# Mutations in an antibody Fv designed against a fungal DRBM domain

The target is a DRBM (double-stranded RNA-binding motif) domain-containing protein from Gloeophyllaceae, and the sequence used may be a single domain of it.

Target sequence: MPVQHPTMHLNNFLQAHGGTQQMEMRQSEEGPNHERKWRVVVFINNIQYGTGLGHDLTAAKKAAAQETLTLISANGNRLLG

The site spans target strand residues (Glu24, Arg26, Glu30, Arg39, Phe43, Ile47, Gln48, Tyr49), loop residues (Asn45, Asn46, Arg78, Leu80, Gly81) and helical residues (Leu71, Ile72, Asn75). The binder is an antibody Fv.

Starting design: VH: EVQLVESGGGLVQPKGSLKLSCAASGFTFSDAWMNWVRQAPGKGLEWVARIESKSDLYATYYADSVKDRFTISRDDSQSMLYLQMNNLKTEDTAMYYCVRSDYILVGGGRLYYLEYWGQGTLVTVSA VL: DIQMTQSTSSLSASLGDRVTISCRASQDINGNVNWYQQKPDGTVKVLIYYADRLASGVPSRFSGSGSGTDYSLTISNLEQEDIATYFCQQKSFTSSTFGGGTKLEIK

The two are predicted to dock like this:
Amino acid sequence: MPVQHPTMHLNNFLQAHGGTQQMEMRQSEEGPNHERKWRVVVFINNIQYGTGLGHDLTAAKKAAAQETLTLISANGNRLLG
Amino acid sequence: EVQLVESGGGLVQPKGSLKLSCAASGFTFSDAWMNWVRQAPGKGLEWVARIESKSDLYATYYADSVKDRFTISRDDSQSMLYLQMNNLKTEDTAMYYCVRSDYILVGGGRLYYLEYWGQGTLVTVSA
Amino acid sequence: DIQMTQSTSSLSASLGDRVTISCRASQDINGNVNWYQQKPDGTVKVLIYYADRLASGVPSRFSGSGSGTDYSLTISNLEQEDIATYFCQQKSFTSSTFGGGTKLEIK
Repeated sequence: MPVQHPTMHLNNFLQAHGGTQQMEMRQSEEGPNHERKWRVVVFINNIQYGTGLGHDLTAAKKAAAQETLTLISANGNRLLG
Repeated sequence: EVQLVESGGGLVQPKGSLKLSCAASGFTFSDAWMNWVRQAPGKGLEWVARIESKSDLYATYYADSVKDRFTISRDDSQSMLYLQMNNLKTEDTAMYYCVRSDYILVGGGRLYYLEYWGQGTLVTVSA
Repeated sequence: DIQMTQSTSSLSASLGDRVTISCRASQDINGNVNWYQQKPDGTVKVLIYYADRLASGVPSRFSGSGSGTDYSLTISNLEQEDIATYFCQQKSFTSSTFGGGTKLEIK
């Protein structure tokens, strides 16, 4: 299920599971100027998790965080191991 | 079955250009991360470049040794991977492999590795 | 780019031996290292994912270990088919880097 404030929820999860330093968000801006989209990819311990697209960086980060939380939840709310 | 067939290698002079091709079959090409890896005669493996899938917006990455001289590209409609090599140097002499990444799930995330390798195409850069 | 160093370029050992091949990263890679085997005919296959996970179909005599910047591949009970060159590889978001390789020969 989608969560409110997925970026904050992901940060809180990581704090409870070894700290937010495990996470890195990579970002890029794609497309022609009049249709630019932001792409954000979440990595946790250099493992690729969620990807998000959005019309601005904040929207892309939220989408990536939400997909990341979905993947973590499908894995029993555990990181490695 | 996955098949990767490289072509376009040959003899070229320094500062010259060459374009390599890789014909792919046996999988949904647009879903794949594709790589070029090279091996100089008698030397180790060197990763050259990666182009990611359609869903990853075709993001490209290059080794420092080839950045700004080489361009990786793909044509998903023809299932072709390309490597445009410009300003070639003698140290670019190598067998060039087309390589498809695959992944395993680790903690719900994707860990990519180099799974399917072509036979290679030889590039010789010599004065 | 992250540099991967395999300090031993060539290693000779006897059948049945335990051998260890080392790999050092120029910065902490947090276990994101794979190990590859290249046979004399040039074919390459992955042996170990993510420092210590054995790939499907790889004999259990292969194992990986390490953390931070220092990693190793161990072959217990060396067999003739293990004649190959072994490469460590890190993969980051923007790059993928192989070590220089360790050629293993049976004496």

The prefixes H: and L: mark the binder's heavy and light chains, and unprefixed residues belong to the target. Numbering is sequential along each chain and follows no antibody scheme. All structures and binding outcomes here are computed predictions, not measurements. Each design is made from, and compared with, the best design so far.

## Design 1: H:D56E and H:L111R

H:D56E and H:L111R together bring a predicted loss in complex formation. Beforehand, H:Asp56 in CDR-H2 forms a salt bridge with target Arg39, and H:Leu111 in CDR-H3 rests against Ile47. The mutant cannot be placed reliably on the target. Glutamate preserves a charge, whereas arginine introduces one beside a hydrophobic residue. The latter seems the harsher change, but the pair cannot be separated. The starting design is retained.

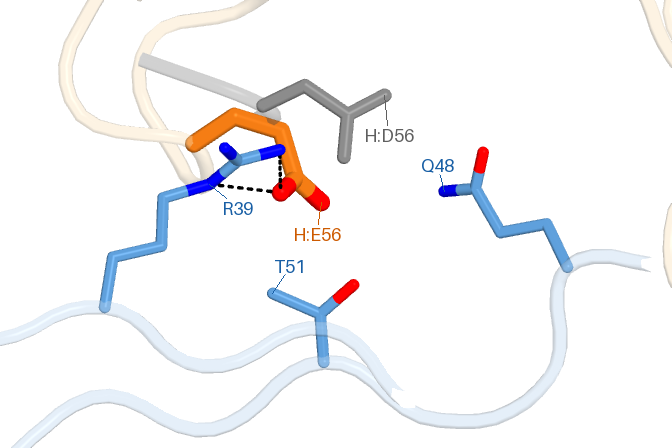
H:D56E near target Arg39, Gln48 and Thr51, with the old side chain in gray, the new one in orange and target residues in blue. The close-ups each come from a single predicted structure, whose polar contacts are dashed; the discussion ignores those that don't recur across predictions.

## Design 2: H:R110H

If H:R110H is applied, binding is predicted to fall sharply. H:Arg110 in CDR-H3 hydrogen-bonds to target Gln48, main chain to main chain, and the histidine variant has no dependable pose. Histidine could make the same bond in principle, so that contact does not explain the loss.

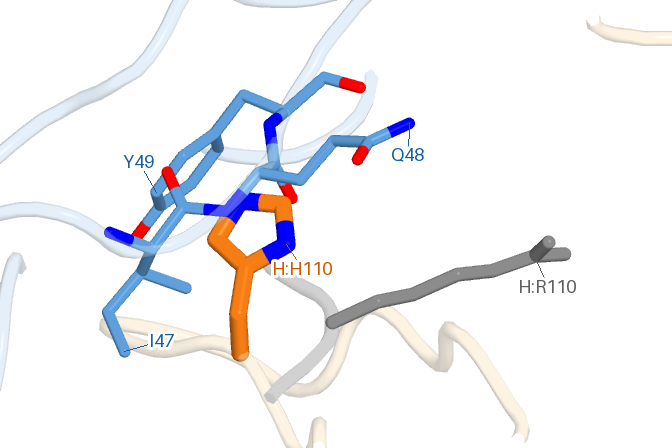
H:R110H laid onto the earlier design's pose, with target Ile47, Gln48 and Tyr49.

## Design 3: H:Y112H and L:Y50L

Once H:Y112H and L:Y50L are in the sequence, predicted affinity is higher. In CDR-H3, H:Tyr112 lies against target Gln48, whereas H:His112 hydrogen-bonds to it, a suitable pairing for a polar amide. In CDR-L2, L:Tyr50 contacts Ile47 and Leu80, but L:Leu50 only grazes Leu80. The new bond may outweigh the lost packing, or the smaller side chains may let the loops settle better. Neither mutation can be credited alone, and both are carried forward.

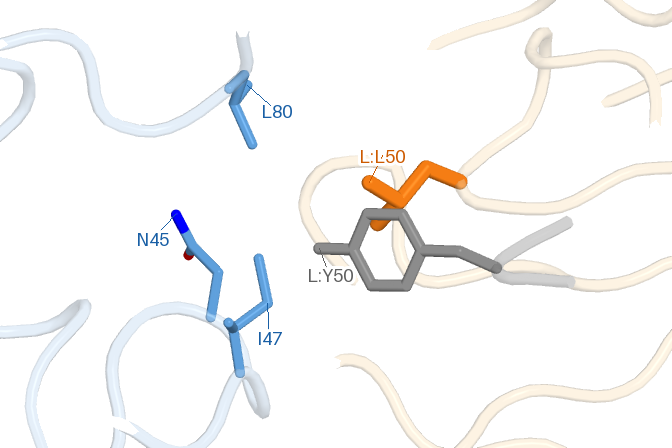
L:Y50L near target Asn45, Ile47 and Leu80.

## Design 4: L:N30Y

The predicted consequence of L:N30Y is a large loss in complex formation. L:Asn30 in CDR-L1 hydrogen-bonds to target Asn45, and with tyrosine the model finds no convincing complex. A short amide is well matched to another asparagine, while tyrosine is bulkier and probably holds its polar group too far out.

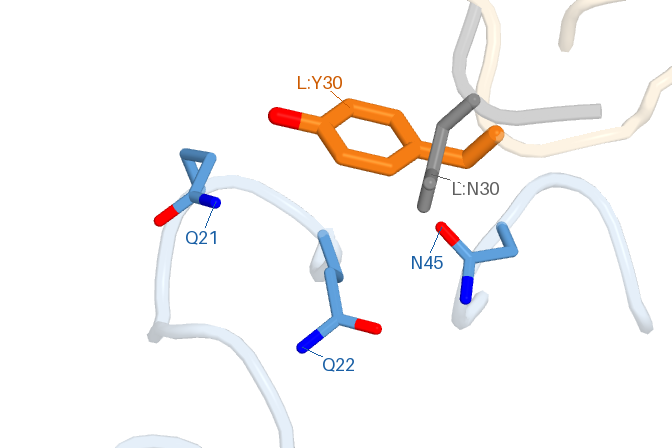
L:N30Y laid onto the earlier design's pose, with target Gln21, Gln22 and Asn45.

## Design 5: H:D56Y and H:G108D

If H:D56Y and H:G108D are applied, modelled binding drops steeply. In the best design so far, H:Asp56 pairs with target Arg39 and also hydrogen-bonds to Gln48, while H:Gly108 in CDR-H3 skims Tyr49, Leu71 and Asn75. The mutant's placement is uncertain. One mutation removes a complementary charge and the other adds a charge beside a partly hydrophobic surface, so either could be responsible.

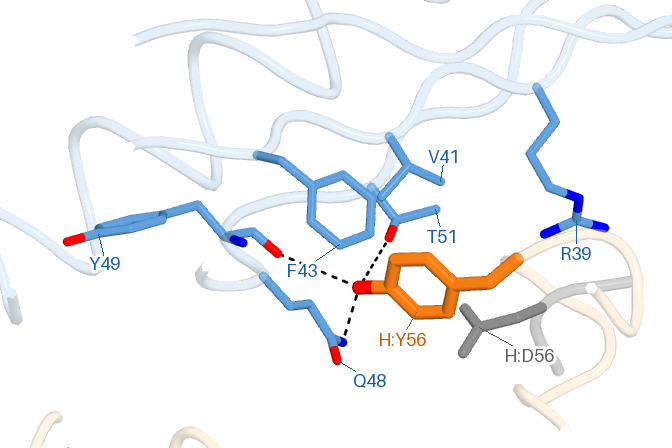
H:D56Y near target Arg39, Phe43, Gln48 and Tyr49.

## Design 6: H:G108S

With H:G108S in the sequence, affinity is expected to be much lower. The glycine's light contacts with target Tyr49, Leu71 and Asn75 give way to an unreliable pose. Since even a small, neutral side chain is poorly tolerated, the position may lack room or need a backbone conformation that favors glycine. This would also fit design 5.

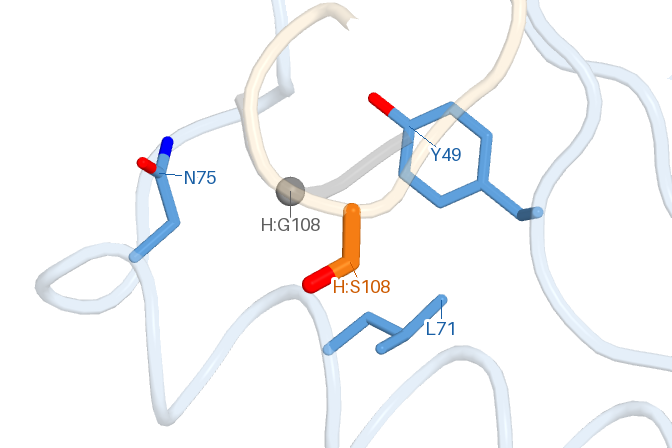
H:G108S near target Tyr49, Leu71 and Asn75.

## Design 7: H:R110K

H:R110K makes essentially no difference to predicted complex formation. H:Lys110 keeps the main-chain hydrogen bond that arginine makes with target Gln48. Both side chains are long, flexible and positive, unlike histidine, which suggests that these properties matter more than arginine's guanidinium group. The best design so far keeps arginine.

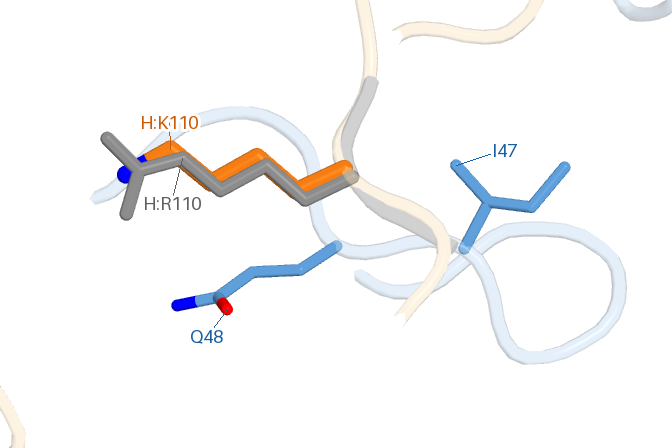
H:R110K near target Ile47 and Gln48.

## Design 8: H:G109D and L:F93H

If H:G109D and L:F93H are applied, binding is predicted to go down markedly. H:Gly109 in CDR-H3 brushes target Ile47, Gln48 and Tyr49. L:Phe93 in CDR-L3 lies against Glu24, Arg26 and Phe43, with its backbone hydrogen-bonded to Asn46. No trustworthy complex emerges for the mutant. Aspartate may crowd the strand, and histidine offers a smaller, more polar ring, but their separate effects are unknown.

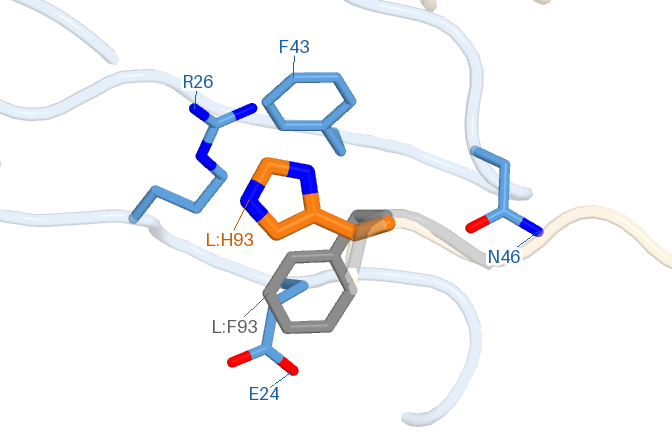
L:F93H laid onto the earlier design's pose, with target Glu24, Arg26, Phe43 and Asn46.

## Design 9: H:G109F

Once H:G109F is introduced, computed affinity is far lower. Glycine sits lightly along target Ile47, Gln48 and Tyr49, whereas the phenylalanine variant cannot be positioned with confidence. A ring might seem a good partner for isoleucine and tyrosine, but the loop probably runs too close to this strand to accommodate one.

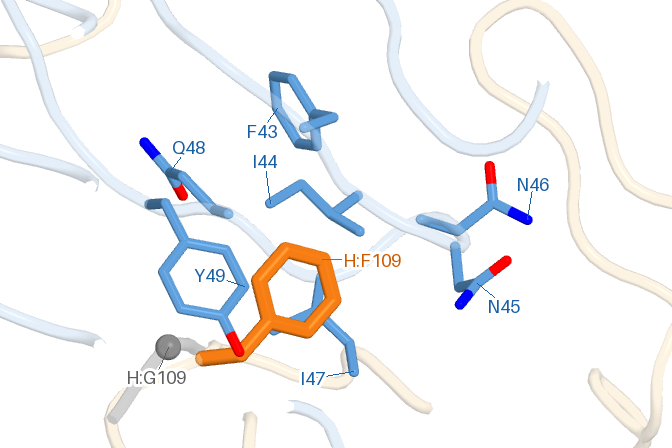
H:G109F laid onto the earlier design's pose, with target residues Phe43 to Tyr49.

## Design 10: H:R110I

For H:R110I, the predicted effect on complex formation is a heavy loss. The main-chain bond to target Gln48 survives, but elsewhere L:Arg53 in CDR-L2 loses its hydrogen bond to the backbone of Leu80. Keeping the local bond is evidently not enough. An uncharged, β-branched residue may shift CDR-H3 and the neighboring light chain, consistent with a preference for arginine or lysine here.

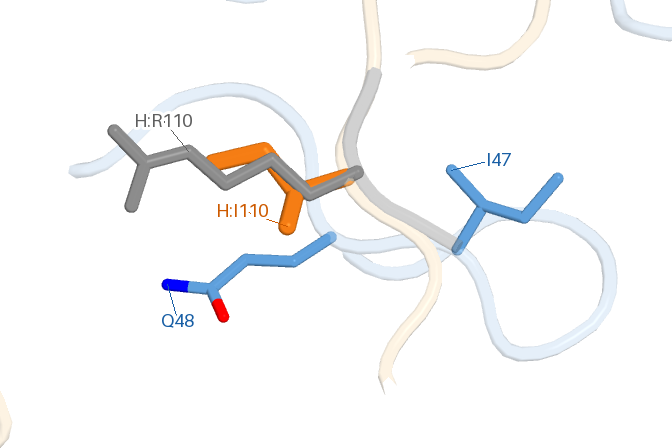
H:R110I near target Ile47 and Gln48.

## Design 11: L:N32F

If L:N32F is applied, binding is expected to weaken greatly. L:Asn32 in CDR-L1 nestles against target Asn46, and the mutant yields no credible pose. As at L:Asn30, an aromatic ring replaces a compact amide facing the Asn45–Asn46 turn, where space is probably limited.

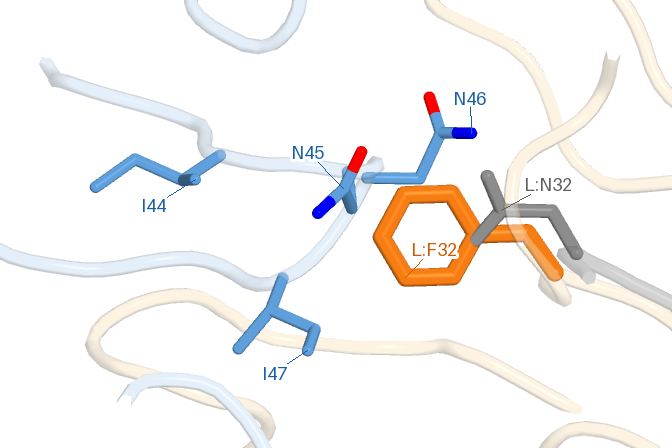
L:N32F laid onto the earlier design's pose, with target Ile44, Asn45, Asn46 and Ile47.

## Design 12: H:L57A

Once H:L57A is in the sequence, modelled affinity is higher. H:Leu57 in CDR-H2 contacts target Glu30 and Arg39, while alanine contacts only Arg39. The neighboring H:Asp56 also loses its salt bridge with Arg39, so that bridge appears dispensable in this setting. The lost contacts do not explain the gain, although removing a large hydrophobic group from between charged residues may help. H:L57A joins the mutations of design 3 in the best design so far.

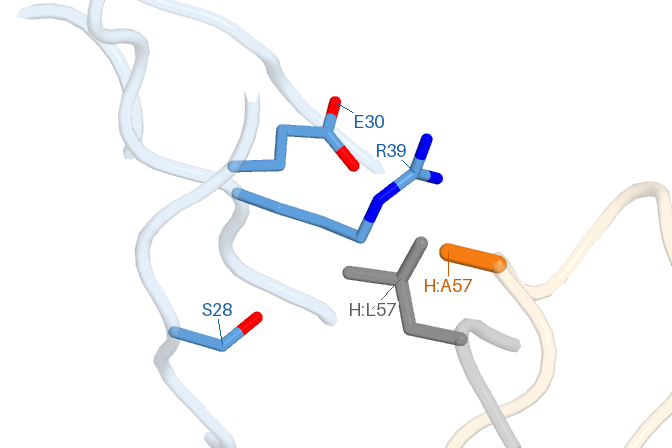
H:L57A near target Ser28, Glu30 and Arg39.

## Design 13: H:R110H

H:R110H, now applied on top of design 12, gives a large predicted loss in complex formation. Arginine's main-chain pairing with target Gln48 again gives way to an uncertain pose. The agreement with design 2 suggests that the short, mostly neutral histidine suits this position poorly in either background.

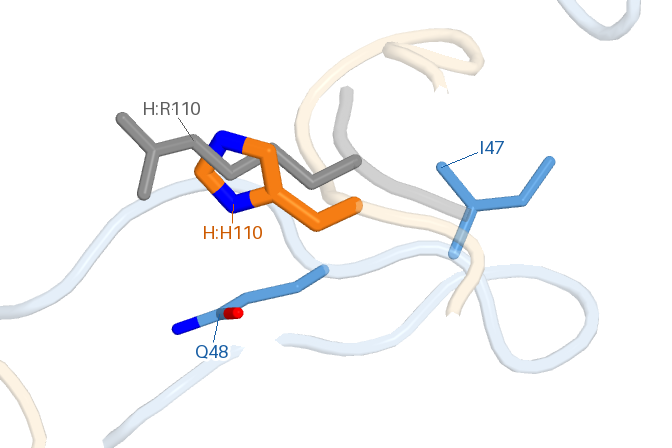
H:R110H laid onto the earlier design's pose, with target Ile47 and Gln48.

## Design 14: H:V106I

If H:V106I is applied, predicted binding stays about level. Like valine, isoleucine at this CDR-H3 position sits against target Ile47 and Leu80 and hydrogen-bonds through its backbone to Tyr49. The hydrophobic patch seems to accept either branched side chain, with no clear benefit from the extra carbon. Valine is retained.

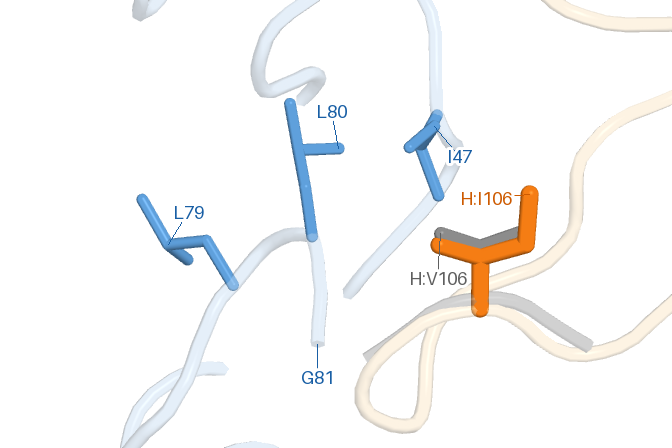
H:V106I near target Ile47, Leu79, Leu80 and Gly81.

## Design 15: H:L111F and L:N32H

With H:L111F and L:N32H in the sequence, predicted affinity is much lower. H:Phe111 contacts target Ile47 as leucine does. L:His32 extends the original contact with Asn46, lying against both Asn45 and Asn46 and hydrogen-bonding to Asn46 and the backbone of Asn45. However, L:Asn30 loses its bond to Asn45. The added contacts may come at the cost of a strained fit, which either larger side chain could cause.

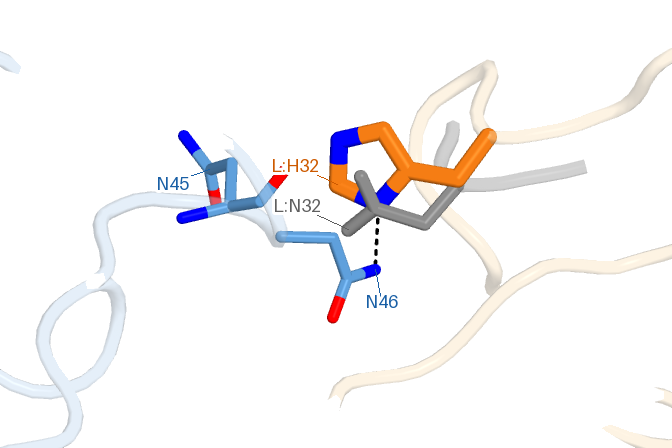
L:N32H near target Asn45 and Asn46.

## Design 16: L:K91F

L:K91F leads to a severe predicted loss in complex formation. L:Lys91 in CDR-L3 hydrogen-bonds through its backbone to target Asn46, and the mutant has no well-defined placement. A backbone bond need not depend on the side chain, so the cause is unclear, though a rigid ring may disturb the loop that presents it.

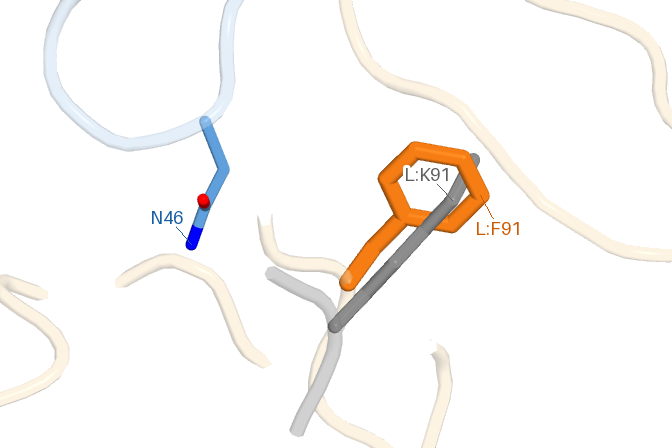
L:K91F laid onto the earlier design's pose, with target Asn46.

## Design 17: H:G109A and H:L111D

If H:G109A and H:L111D are applied, computed binding falls substantially. The glycine's slight contact with target Ile47, Gln48 and Tyr49 and the leucine's packing against Ile47 are replaced by an unreliable pose. Aspartate puts a charge beside Ile47, as arginine does in design 1, and even alanine may crowd the strand. The result does not show whether alanine alone is tolerated.

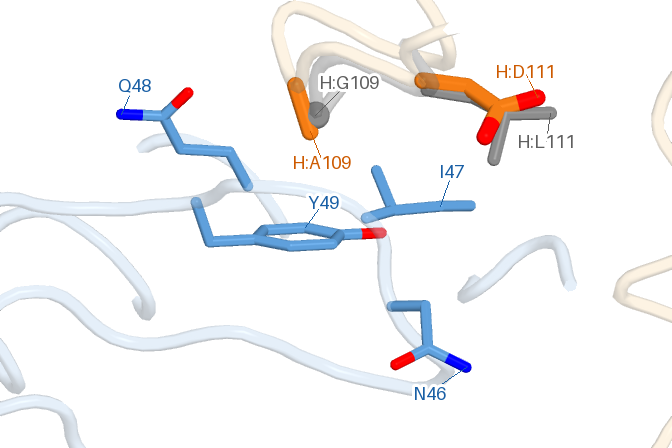
H:G109A and H:L111D near target Asn46, Ile47, Gln48 and Tyr49.

## Design 18: H:G109K and L:F93Y

Once H:G109K and L:F93Y are in the sequence, affinity is expected to be far lower. In the best design so far, H:Gly109 skims target Ile47 to Tyr49, and L:Phe93 lies against Glu24, Arg26 and Phe43 while its backbone bonds to Arg26 and Asn46. The mutant cannot be placed with any assurance. Every design that replaces H:Gly109 fares poorly, so lysine is a plausible cause, and the effect of tyrosine's hydroxyl remains unresolved.

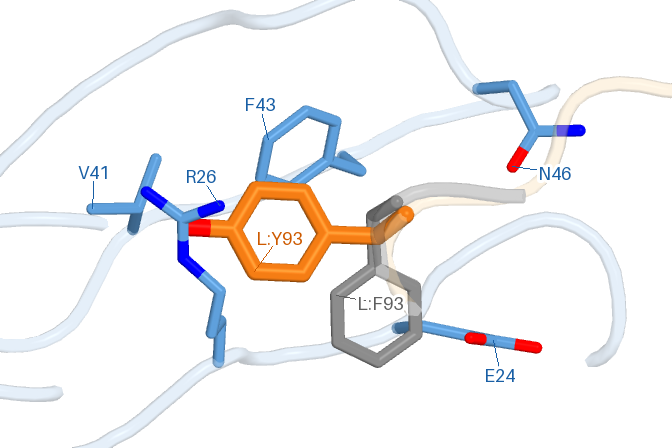
L:F93Y laid onto the earlier design's pose, with target Glu24, Arg26, Phe43 and Asn46.

## The best design and what the target favors

Design 12, carrying H:L57A, H:Y112H and L:Y50L, is the best overall. It is predicted to bind far better than the starting design, and its interface is modelled with confidence.

Final design: VH: EVQLVESGGGLVQPKGSLKLSCAASGFTFSDAWMNWVRQAPGKGLEWVARIESKSDAYATYYADSVKDRFTISRDDSQSMLYLQMNNLKTEDTAMYYCVRSDYILVGGGRLHYLEYWGQGTLVTVSA VL: DIQMTQSTSSLSASLGDRVTISCRASQDINGNVNWYQQKPDGTVKVLIYLADRLASGVPSRFSGSGSGTDYSLTISNLEQEDIATYFCQQKSFTSSTFGGGTKLEIK

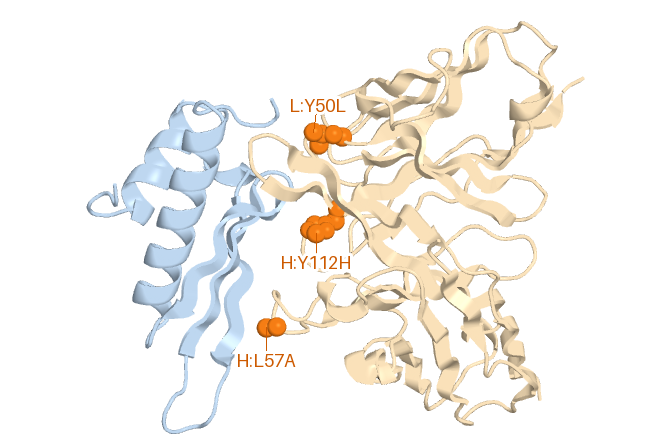
The whole final complex, with the target in pale blue, the binder in pale orange and side chains that differ from the start as orange spheres.

The predictions favor a CDR-H3 that follows the target's Ile47–Tyr49 strand closely, with backbone hydrogen bonds from H:Val106 and H:Gly107 to Tyr49 and from H:Arg110 to Gln48. They favor glycine at H:108 and H:109, arginine or lysine at H:110, and valine or isoleucine at H:106. H:Leu111 helps cover Ile47, while H:His112 and H:Asp56 give Gln48 polar partners.

On the light chain, L:Asn30, L:Asn32 and the backbone of L:Lys91 hold the Asn45–Asn46 turn, L:Arg53 reaches the backbone of Leu80, and L:Phe93 covers Glu24, Arg26 and Phe43. Target Arg26 also forms a salt bridge with H:Glu52 and a hydrogen bond with framework H:Tyr61, although the like charge of H:Arg50 lies nearby.

Smaller side chains are favored at H:57 and, as a pair, at H:112 and L:50. The predictions argue against replacing H:Gly108 or H:Gly109, placing histidine or isoleucine at H:110, or adding aromatic bulk around the asparagine turn. Charge at H:111 also looks unfavorable, although it appears only alongside other mutations.